Mutations in a nanobody directed at a bacterial Imm33-like domain

The target is a bacterial Imm33-like domain-containing protein.

Target sequence: MDRTQKVYVCIHVYEHKHPVKLVVHEDGDWMFLCGELHDDNPDNYKAIGVGHLLDWDPSLSEVLDLENNYEAERTGINSKWMRTNLLSSN

Starting nanobody, numbered sequentially along the chain: QVQLQESGGGLVQAGGSLRLSCAKSGRSSFRYSVGWFRQAPGKEREFVAAIARYRGYTNYADSVKGRFTILRDKGMNTAYLQMNSLEPEDTAVYYCAASRRFLRFREEYLFWGQGTQVTVSS

The predicted pose of the binder on its target:
Amino acid sequence: MDRTQKVYVCIHVYEHKHPVKLVVHEDGDWMFLCGELHDDNPDNYKAIGVGHLLDWDPSLSEVLDLENNYEAERTGINSKWMRTNLLSSN
Amino acid sequence: QVQLQESGGGLVQAGGSLRLSCAKSGRSSFRYSVGWFRQAPGKEREFVAAIARYRGYTNYADSVKGRFTILRDKGMNTAYLQMNSLEPEDTAVYYCAASRRFLRFREEYLFWGQGTQVTVSS
Repeated sequence: MDRTQKVYVCIHVYEHKHPVKLVVHEDGDWMFLCGELHDDNPDNYKAIGVGHLLDWDPSLSEVLDLENNYEAERTGINSKWMRTNLLSSN
Repeated sequence: QVQLQESGGGLVQAGGSLRLSCAKSGRSSFRYSVGWFRQAPGKEREFVAAIARYRGYTNYADSVKGRFTILRDKGMNTAYLQMNSLEPEDTAVYYCAASRRFLRFREEYLFWGQGTQVTVSS
């Protein structure tokens, strides 16, 4: 994954208030999310180069091989990632 | 577990408008996309519209594009289907459903409401 590739982050990750706990690779788009509730206001999401996320949290390198139409979730920074195939509804 | 309840159905004249609501009871379902499907008598349940679980972008069946709008509230507990320029062919039972994915296929939806009747008279 190229470090300049644009990805979406939620506002809480962008502002360094919450760690990334949910990574979504769906229909070619990548989202790195804290897992908390966000309404549909566009200001709750930012586009950044993925390299910035890796500088902030190097553990995210563990999920950059996530296949398209999968998501990965962890309960916290020290927890393992659990991957789910989005095409199978499970 | 997630339970879904539709409301807002009824009888409306062609060209009129109606807003359906899909309320969730239980825990927050901001982790689920919401879809609307409809079923006319003698037909299969067909996709109408969906709103993604994140960032709120939407998808519509070609037959409703420009006439129907899917929305949801800030708390993510209620989704709405605003139906404008209604036609007799829109007559059906409308169902809301929830899925982990942003999909058009009914087989991928995990939870379903009981349905609400919409009848469009000419």

All structures and binding outcomes here are computed predictions, not measurements.

The first mutant carries Phe102Leu in CDR3, where the phenylalanine only grazes target Glu26. The mutation is predicted to weaken affinity, and the starting design remains the baseline. The mutant cannot be reliably placed on the target, which so marginal a contact does not explain.

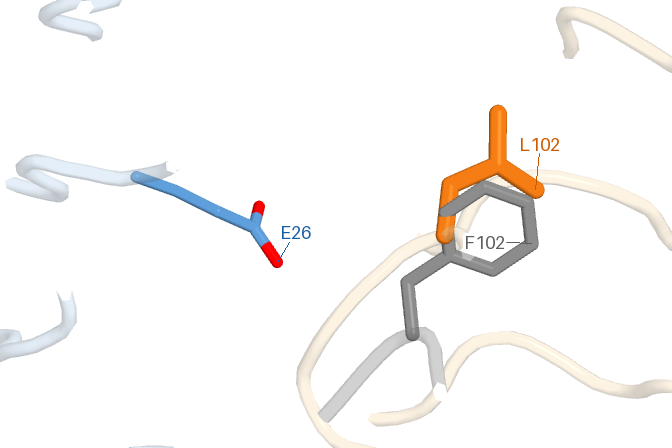
Phe102Leu near Glu26, with the old side chain in gray, the new one in orange and target residues in blue. Throughout, dashed lines are the polar contacts of just the one model drawn; a bond that most other predictions lack is treated as absent in the text.

Tyr54Phe removes the hydroxyl from a CDR2 ring that rests against target Met31 and Leu33. According to the structural model, it increases binding, and the mutant becomes the baseline. Phe54 keeps both contacts, while binder Arg31 gains one with target Leu22. This greasy patch probably suits a ring with no polar group to bury.

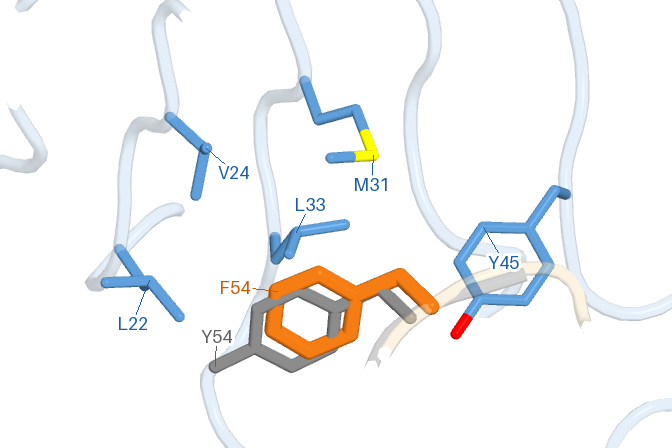
Tyr54Phe with target Leu22, Val24, Met31, Leu33 and Tyr45.

Tyr57Lys and Arg101Lys come together. Tyr57 in CDR2 has no lasting contact, whereas Arg101 in CDR3 forms salt bridges with target Glu26 and Asp27, hydrogen-bonds to Asn69 and touches Leu86 and Leu87. The computed outcome is positive for binding, and both mutations are kept. Lys101 retains the Asp27 bridge and lies against the other four residues; Lys57 finds no steady partner. Added positive charge may suit this acidic surface, but neither mutation can be credited separately.

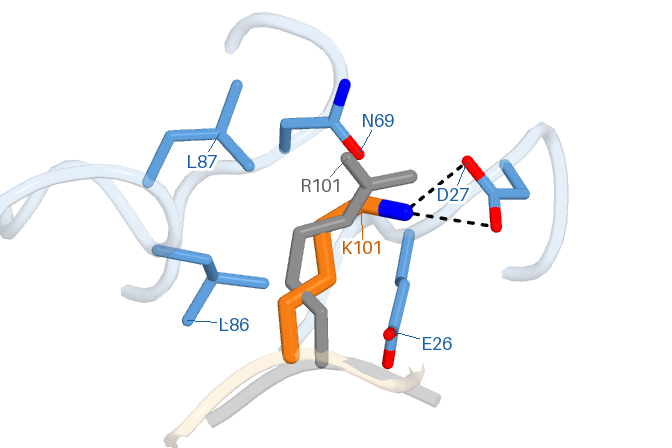
Arg101Lys with target Glu26, Asp27, Asn69, Leu86 and Leu87.

The next mutant combines Phe30His in CDR1 with Ala52Ser and Gly56Ala in CDR2. Phe30 lies against target Glu36 and Leu37, Ala52 has no regular partner, and the Gly56 backbone hydrogen-bonds to target Asp40. The predicted result is a gain over the baseline, and all three are carried forward. His30 keeps only Leu37, Ser52 stays out of contact, and Ala56 rests against Asp40. Binder Lys57 now forms a salt bridge with target Asp29, so a subtly reseated CDR2 may account for the gain.

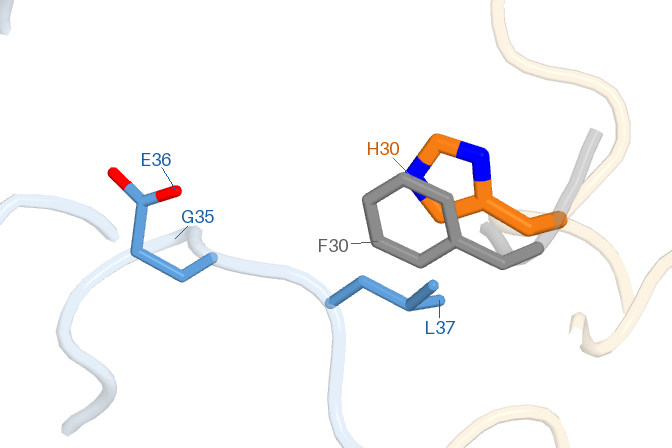
Phe30His with target Gly35, Glu36 and Leu37.

Phe54Gly deletes the ring that now sits among target Leu22, Met31, Leu33 and Tyr45. Introduced into the baseline, it produces a large predicted loss in binding and is discarded. No dependable binding arrangement emerges. Glycine presumably leaves the hydrophobic patch uncovered and also loosens the loop.

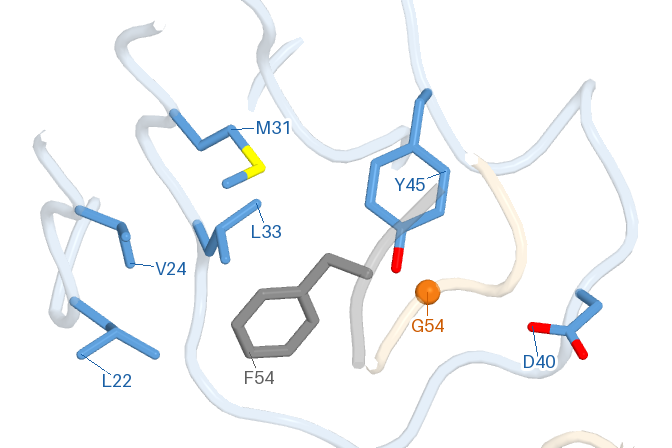
Phe54Gly overlaid on the earlier design's pose, with target Leu22, Val24, Met31, Leu33, Asp40 and Tyr45.

Ala56Gly, Ser99Ala and Lys101Arg restore two original residues and alter one in CDR3 that has no steady contact. Ala56 touches target Asp40, and Lys101 pairs with Asp27 beside Glu26, Asn69 and Leu87. When these mutations are applied, binding should weaken sharply, so the baseline stands. Arg101 keeps the salt bridge and hydrogen-bonds to Asn69, but Gly56 loses Asp40 and binder Phe102 loses a backbone hydrogen bond to target Glu26. These losses may matter, though the cause is not isolated.

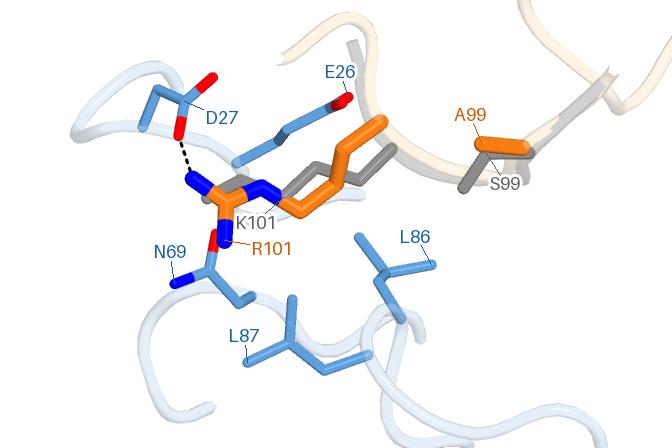
Lys101Arg and Ser99Ala with target Glu26, Asp27, Asn69, Leu86 and Leu87.

Phe54Leu and Arg55Ile change neighbors in CDR2. Phe54 covers the hydrophobic patch, while Arg55 hydrogen-bonds to target Tyr8 and lies along Tyr8, Met31 and Tyr45. The pair is predicted to weaken affinity greatly and is dropped. The model settles on no clear complex. Losing the flat ring, the long polar side chain or both could be responsible.

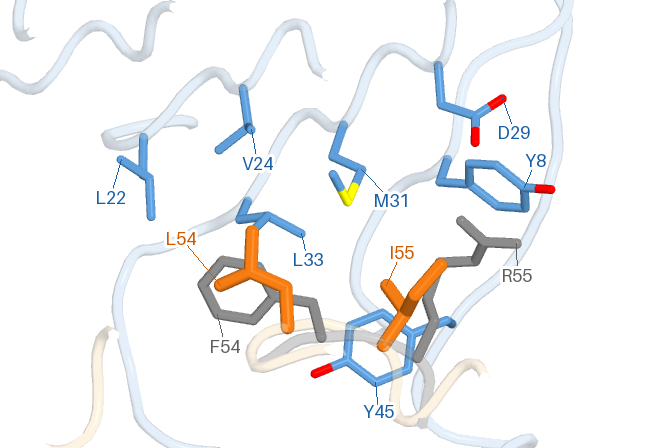
Phe54Leu and Arg55Ile with target Tyr8, Leu22, Val24, Asp29, Met31, Leu33 and Tyr45.

Lys101Phe puts an aromatic ring in place of the lysine paired with target Asp27. In the structural model it decreases binding steeply, and lysine stays. Phe101 touches target Glu26, Leu86 and Leu87, but its position loses the salt bridge, and the backbone bond from binder Phe102 to Glu26 disappears. New salt bridges from binder Arg53, Arg55 and Lys57 do not compensate, suggesting that the positive charge is needed at position 101 itself.

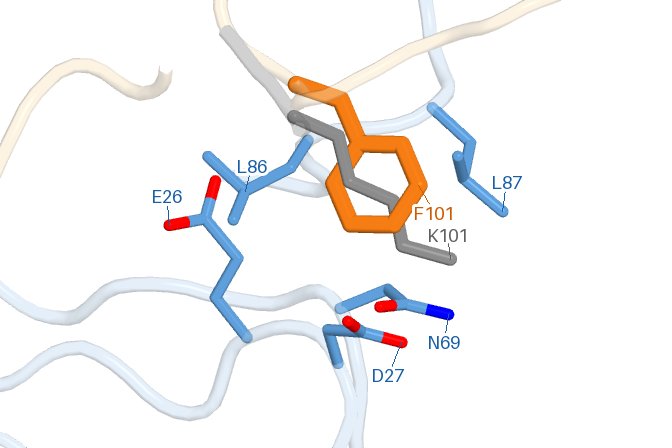
Lys101Phe with target Glu26, Asp27, Asn69, Leu86 and Leu87.

Leu103Thr replaces a CDR3 leucine that just brushes target Leu87. Computed against the baseline, the outcome is favorable for binding, and this mutant takes over. Thr103 has no steady contact, but binder Arg100 gains a hydrogen bond to target Thr84 and binder Glu108 reaches Leu87. A few contacts lapse, including that of binder His30 with target Leu37. The benefit seems indirect, perhaps arising from how CDR3 settles.

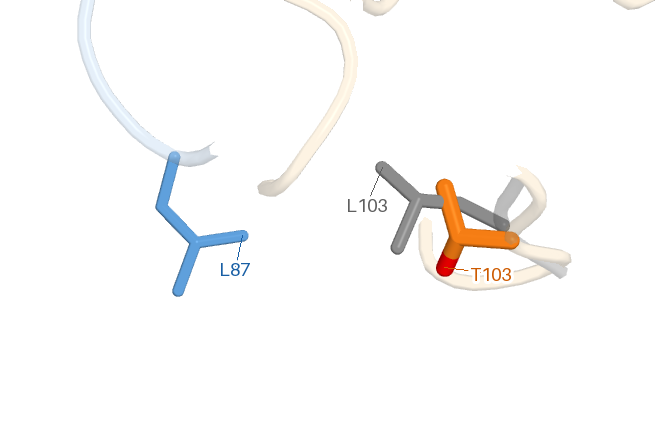
Leu103Thr beside target Leu87.

Another mutant joins Phe54Leu with Arg100Ile. Phe54 contacts target Met31, Leu33 and Tyr45; Arg100 in CDR3 forms a salt bridge with target Glu71, touches Leu86 and hydrogen-bonds to Thr84 and the Asn85 backbone. The predicted result is a heavy loss relative to the baseline, which is retained. The complex is too uncertain to describe. Isoleucine can supply none of the arginine's polar bonds, but its share of the loss cannot be separated from that of Leu54.

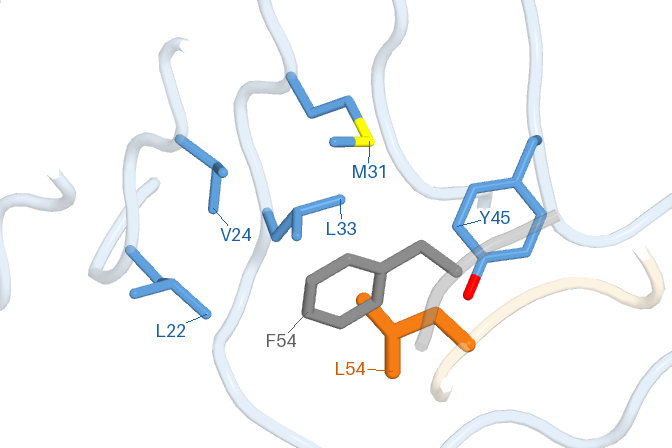
Phe54Leu superposed on the earlier design's pose, with target Leu22, Val24, Met31, Leu33 and Tyr45.

Arg53Lys keeps the charge of a CDR2 residue that forms a salt bridge with target Glu71. Placed in the baseline, it produces a large loss in computed binding and is not adopted. The mutant has no reliable docked position. Charge alone appears insufficient here: the reach of arginine and its broad, hydrogen-bonding guanidinium group are probably required.

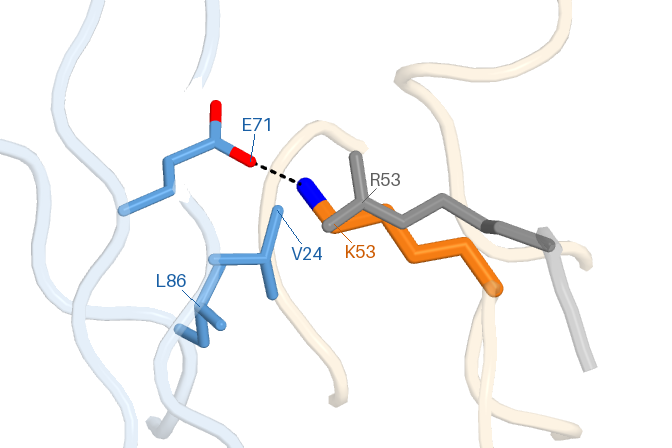
Arg53Lys with target Val24, Glu71 and Leu86.

Phe54Leu is now made alone, replacing the ring that meets target Met31, Leu33 and Tyr45. With this mutation, binding should weaken drastically, and Phe54 is kept. Again no trustworthy complex forms, so Leu54 could by itself account for the losses in both double mutants that contain it. Since tyrosine and phenylalanine are accommodated but glycine and leucine are not, the patch appears to need a broad aromatic surface.

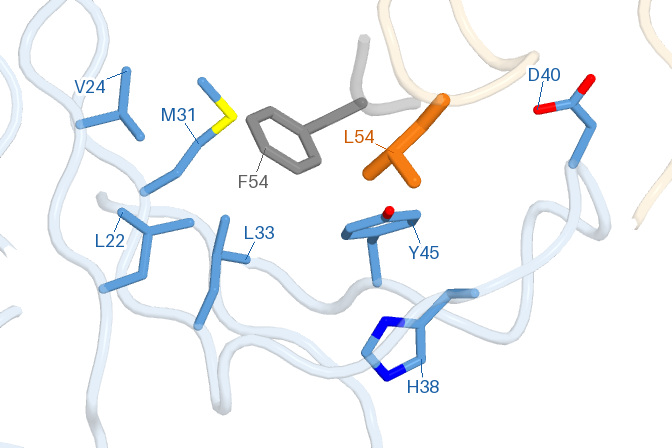
Phe54Leu laid over the earlier design's pose, with target Leu22, Val24, Met31, Leu33, His38, Asp40 and Tyr45.

Arg31His, Arg55Met and Phe102Thr span all three CDRs. Arg31 forms salt bridges with target Glu71 and Glu73, Arg55 hydrogen-bonds to Tyr8, and the Phe102 backbone bonds to Glu26. Together the mutations lower predicted affinity, and none is kept. His31 makes only faint contact with Glu73, Met55 lies against Tyr8, Met31 and Tyr45 of the target without the hydrogen bond, and Thr102 preserves the backbone bond. The missing polar interactions of the two arginines are a plausible cause.

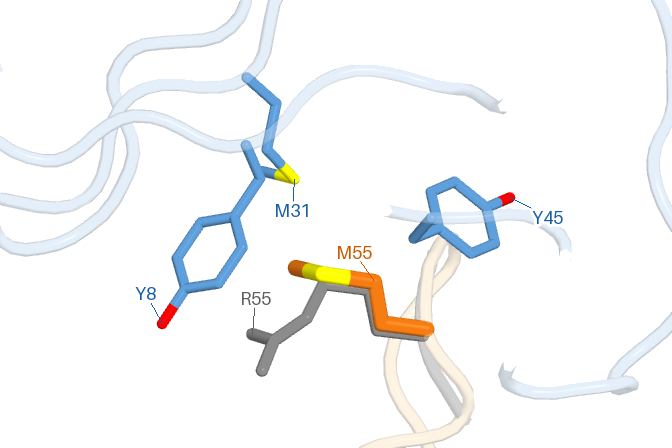
Arg55Met with target Tyr8, Met31 and Tyr45.

Ile51Val and Phe102Tyr are both conservative mutations. Ile51 in CDR2 skims target Asp40, and Phe102 bonds to Glu26 through its backbone. According to the model, the pair decreases binding, leaving the baseline in place. Val51 is out of contact, Tyr102 keeps the backbone bond, and binder Arg100 loses its hydrogen bond to target Thr84. These small shifts offer no clear explanation.

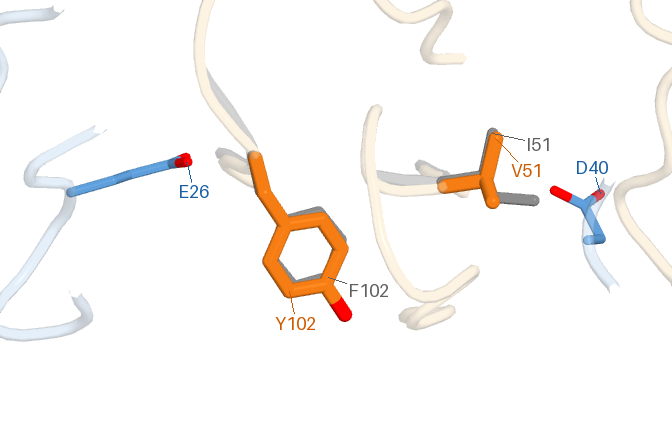
Phe102Tyr and Ile51Val with target Glu26 and Asp40.

Lys57Asn neutralizes the CDR2 residue that pairs with target Asp29. The computed outcome is strongly negative for binding, so Lys57 remains. Asn57 makes no lasting contact, probably because it is too short and uncharged to engage the aspartate. This single mutation suggests that the salt bridge, absent when Lys57 first appeared, has become important.

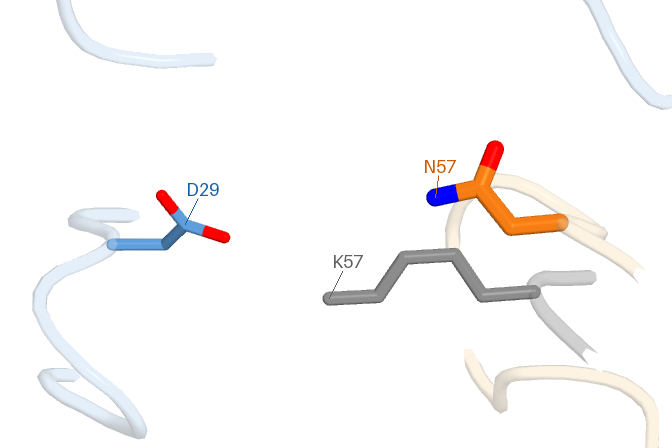
Lys57Asn beside target Asp29.

Leu110Tyr enlarges a CDR3 residue lying against Ser88 and Ser89 in the target's C-terminal tail. The predicted result is approximate parity with the baseline, and the mutation is not adopted. Tyr110 keeps both contacts and adds a hydrogen bond to the target Leu87 backbone. Losses elsewhere, including the bond from binder Arg100 to target Thr84 and the contact of binder Glu108 with Leu87, may offset it.

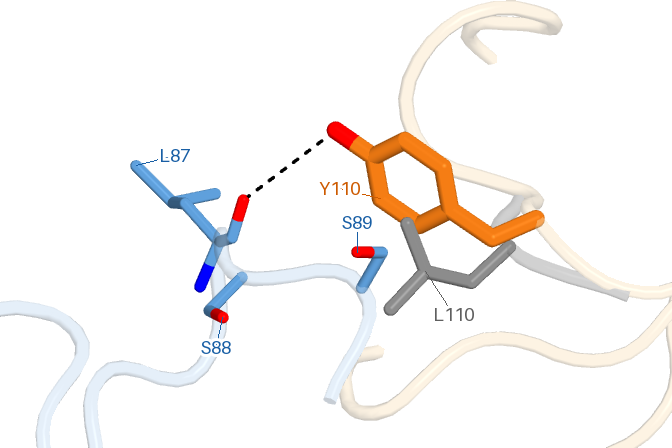
Leu110Tyr with target Leu87, Ser88 and Ser89.

Ile51Thr, Ala56Asp and Leu110Phe are combined next. Ile51 and Ala56 both touch target Asp40, the former only lightly, and Leu110 meets the two tail serines. In the baseline they produce a predicted loss in binding and are set aside. Thr51 loses contact, and Phe110 adds target Leu87. Asp56 gains hydrogen bonds to the backbone of target Asp40 and Asn41 but brings a negative charge close to Asp39. Repulsion may outweigh the new contacts, although Asp56 is not tested alone.

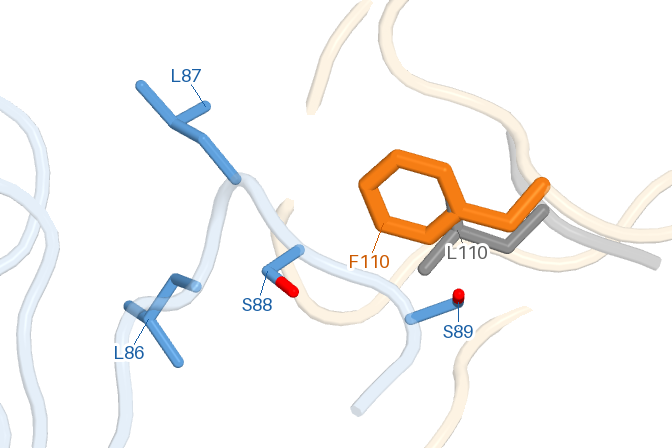
Leu110Phe with target Leu86, Leu87, Ser88 and Ser89.

Arg100Leu and Phe111Gln both fall in CDR3. Arg100 engages target Glu71, Thr84, Asn85 and Leu86, while Phe111 has only a glancing contact with Ser89. When both are applied, binding is expected to weaken, and the baseline holds. Leu100 retains only Leu86, Gln111 has no steady partner, and binder Arg31 loses its salt bridge to target Glu73. Removal of the polar network around Arg100 is the likelier cause.

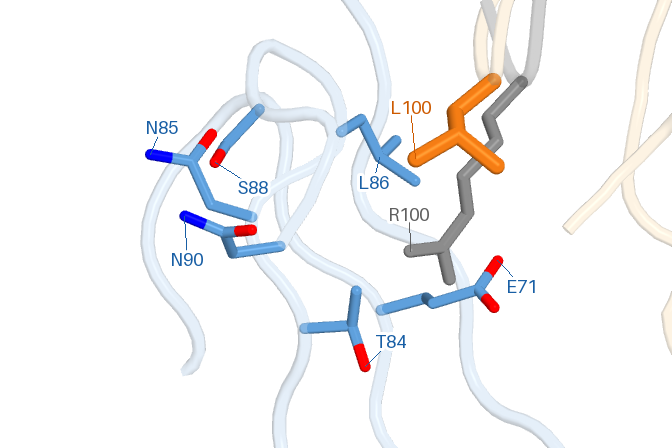
Arg100Leu with target Glu71, Thr84, Asn85, Leu86, Ser88 and Asn90.

Phe102Leu and Leu110Tyr return as a pair, replacing the residues that meet target Glu26 and the tail serines, respectively. The combination is predicted to improve affinity and becomes the baseline. Leu102 keeps the backbone bond to Glu26, and Tyr110 hydrogen-bonds to the backbone of both target Leu87 and Ser88. Binder Phe54 also regains target Leu22. Tyr110 alone is neutral and Leu102 is unfavorable in the starting design, so the gain appears to depend on context, perhaps because the smaller leucine lets CDR3 sit better against the tail.

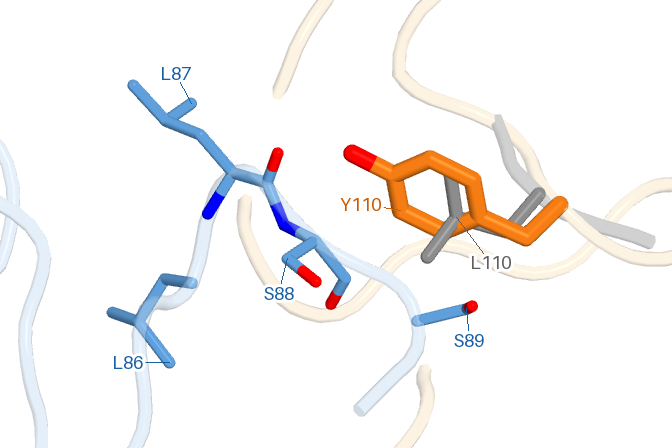
Leu110Tyr with target Leu86, Leu87, Ser88 and Ser89.

This last mutant is the best design overall, with a confidently modeled interface and far better predicted binding than the start. It carries Phe30His, Ala52Ser, Tyr54Phe, Gly56Ala, Tyr57Lys, Arg101Lys, Phe102Leu, Leu103Thr and Leu110Tyr.

Final sequence: QVQLQESGGGLVQAGGSLRLSCAKSGRSSHRYSVGWFRQAPGKEREFVAAISRFRAKTNYADSVKGRFTILRDKGMNTAYLQMNSLEPEDTAVYYCAASRKLTRFREEYYFWGQGTQVTVSS

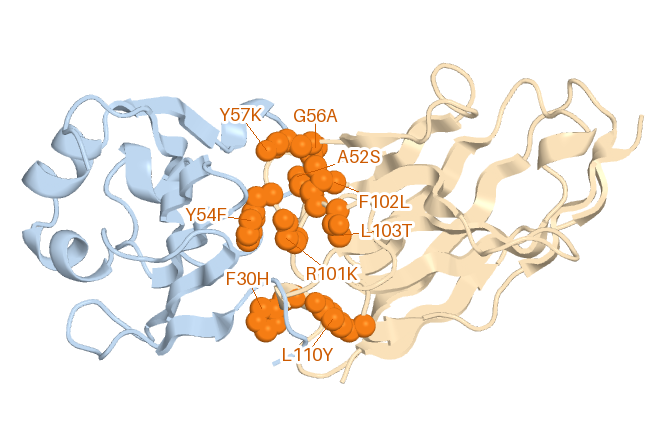
The final complex, with the target in pale blue, the binder in pale orange and side chains that differ from the start as orange spheres.

Against this target, the predictions favor an aromatic anchor surrounded by positive charges. The anchor is binder Phe54, covering target Leu22, Met31, Leu33 and Tyr45, with binder Arg55 alongside hydrogen-bonding to target Tyr8. Single mutations support arginine specifically at binder position 53 for target Glu71, lysine at 57 for Asp29 and a positive side chain at 101 for Asp27. Binder Arg31, Arg100 and framework Arg72 pair with target Glu73, Glu71 and Asp40, respectively, though their contributions are not isolated. At the edges, the predictions favor alanine at binder position 56, threonine over leucine at 103, and Leu102 together with a Tyr110 that bonds to the backbone of the target's tail. They argue against a nonaromatic residue at 54, lysine at 53, removing the charge at 57 or 101 and, less firmly, a hydrophobic residue at 100 or an acidic one near target Asp39.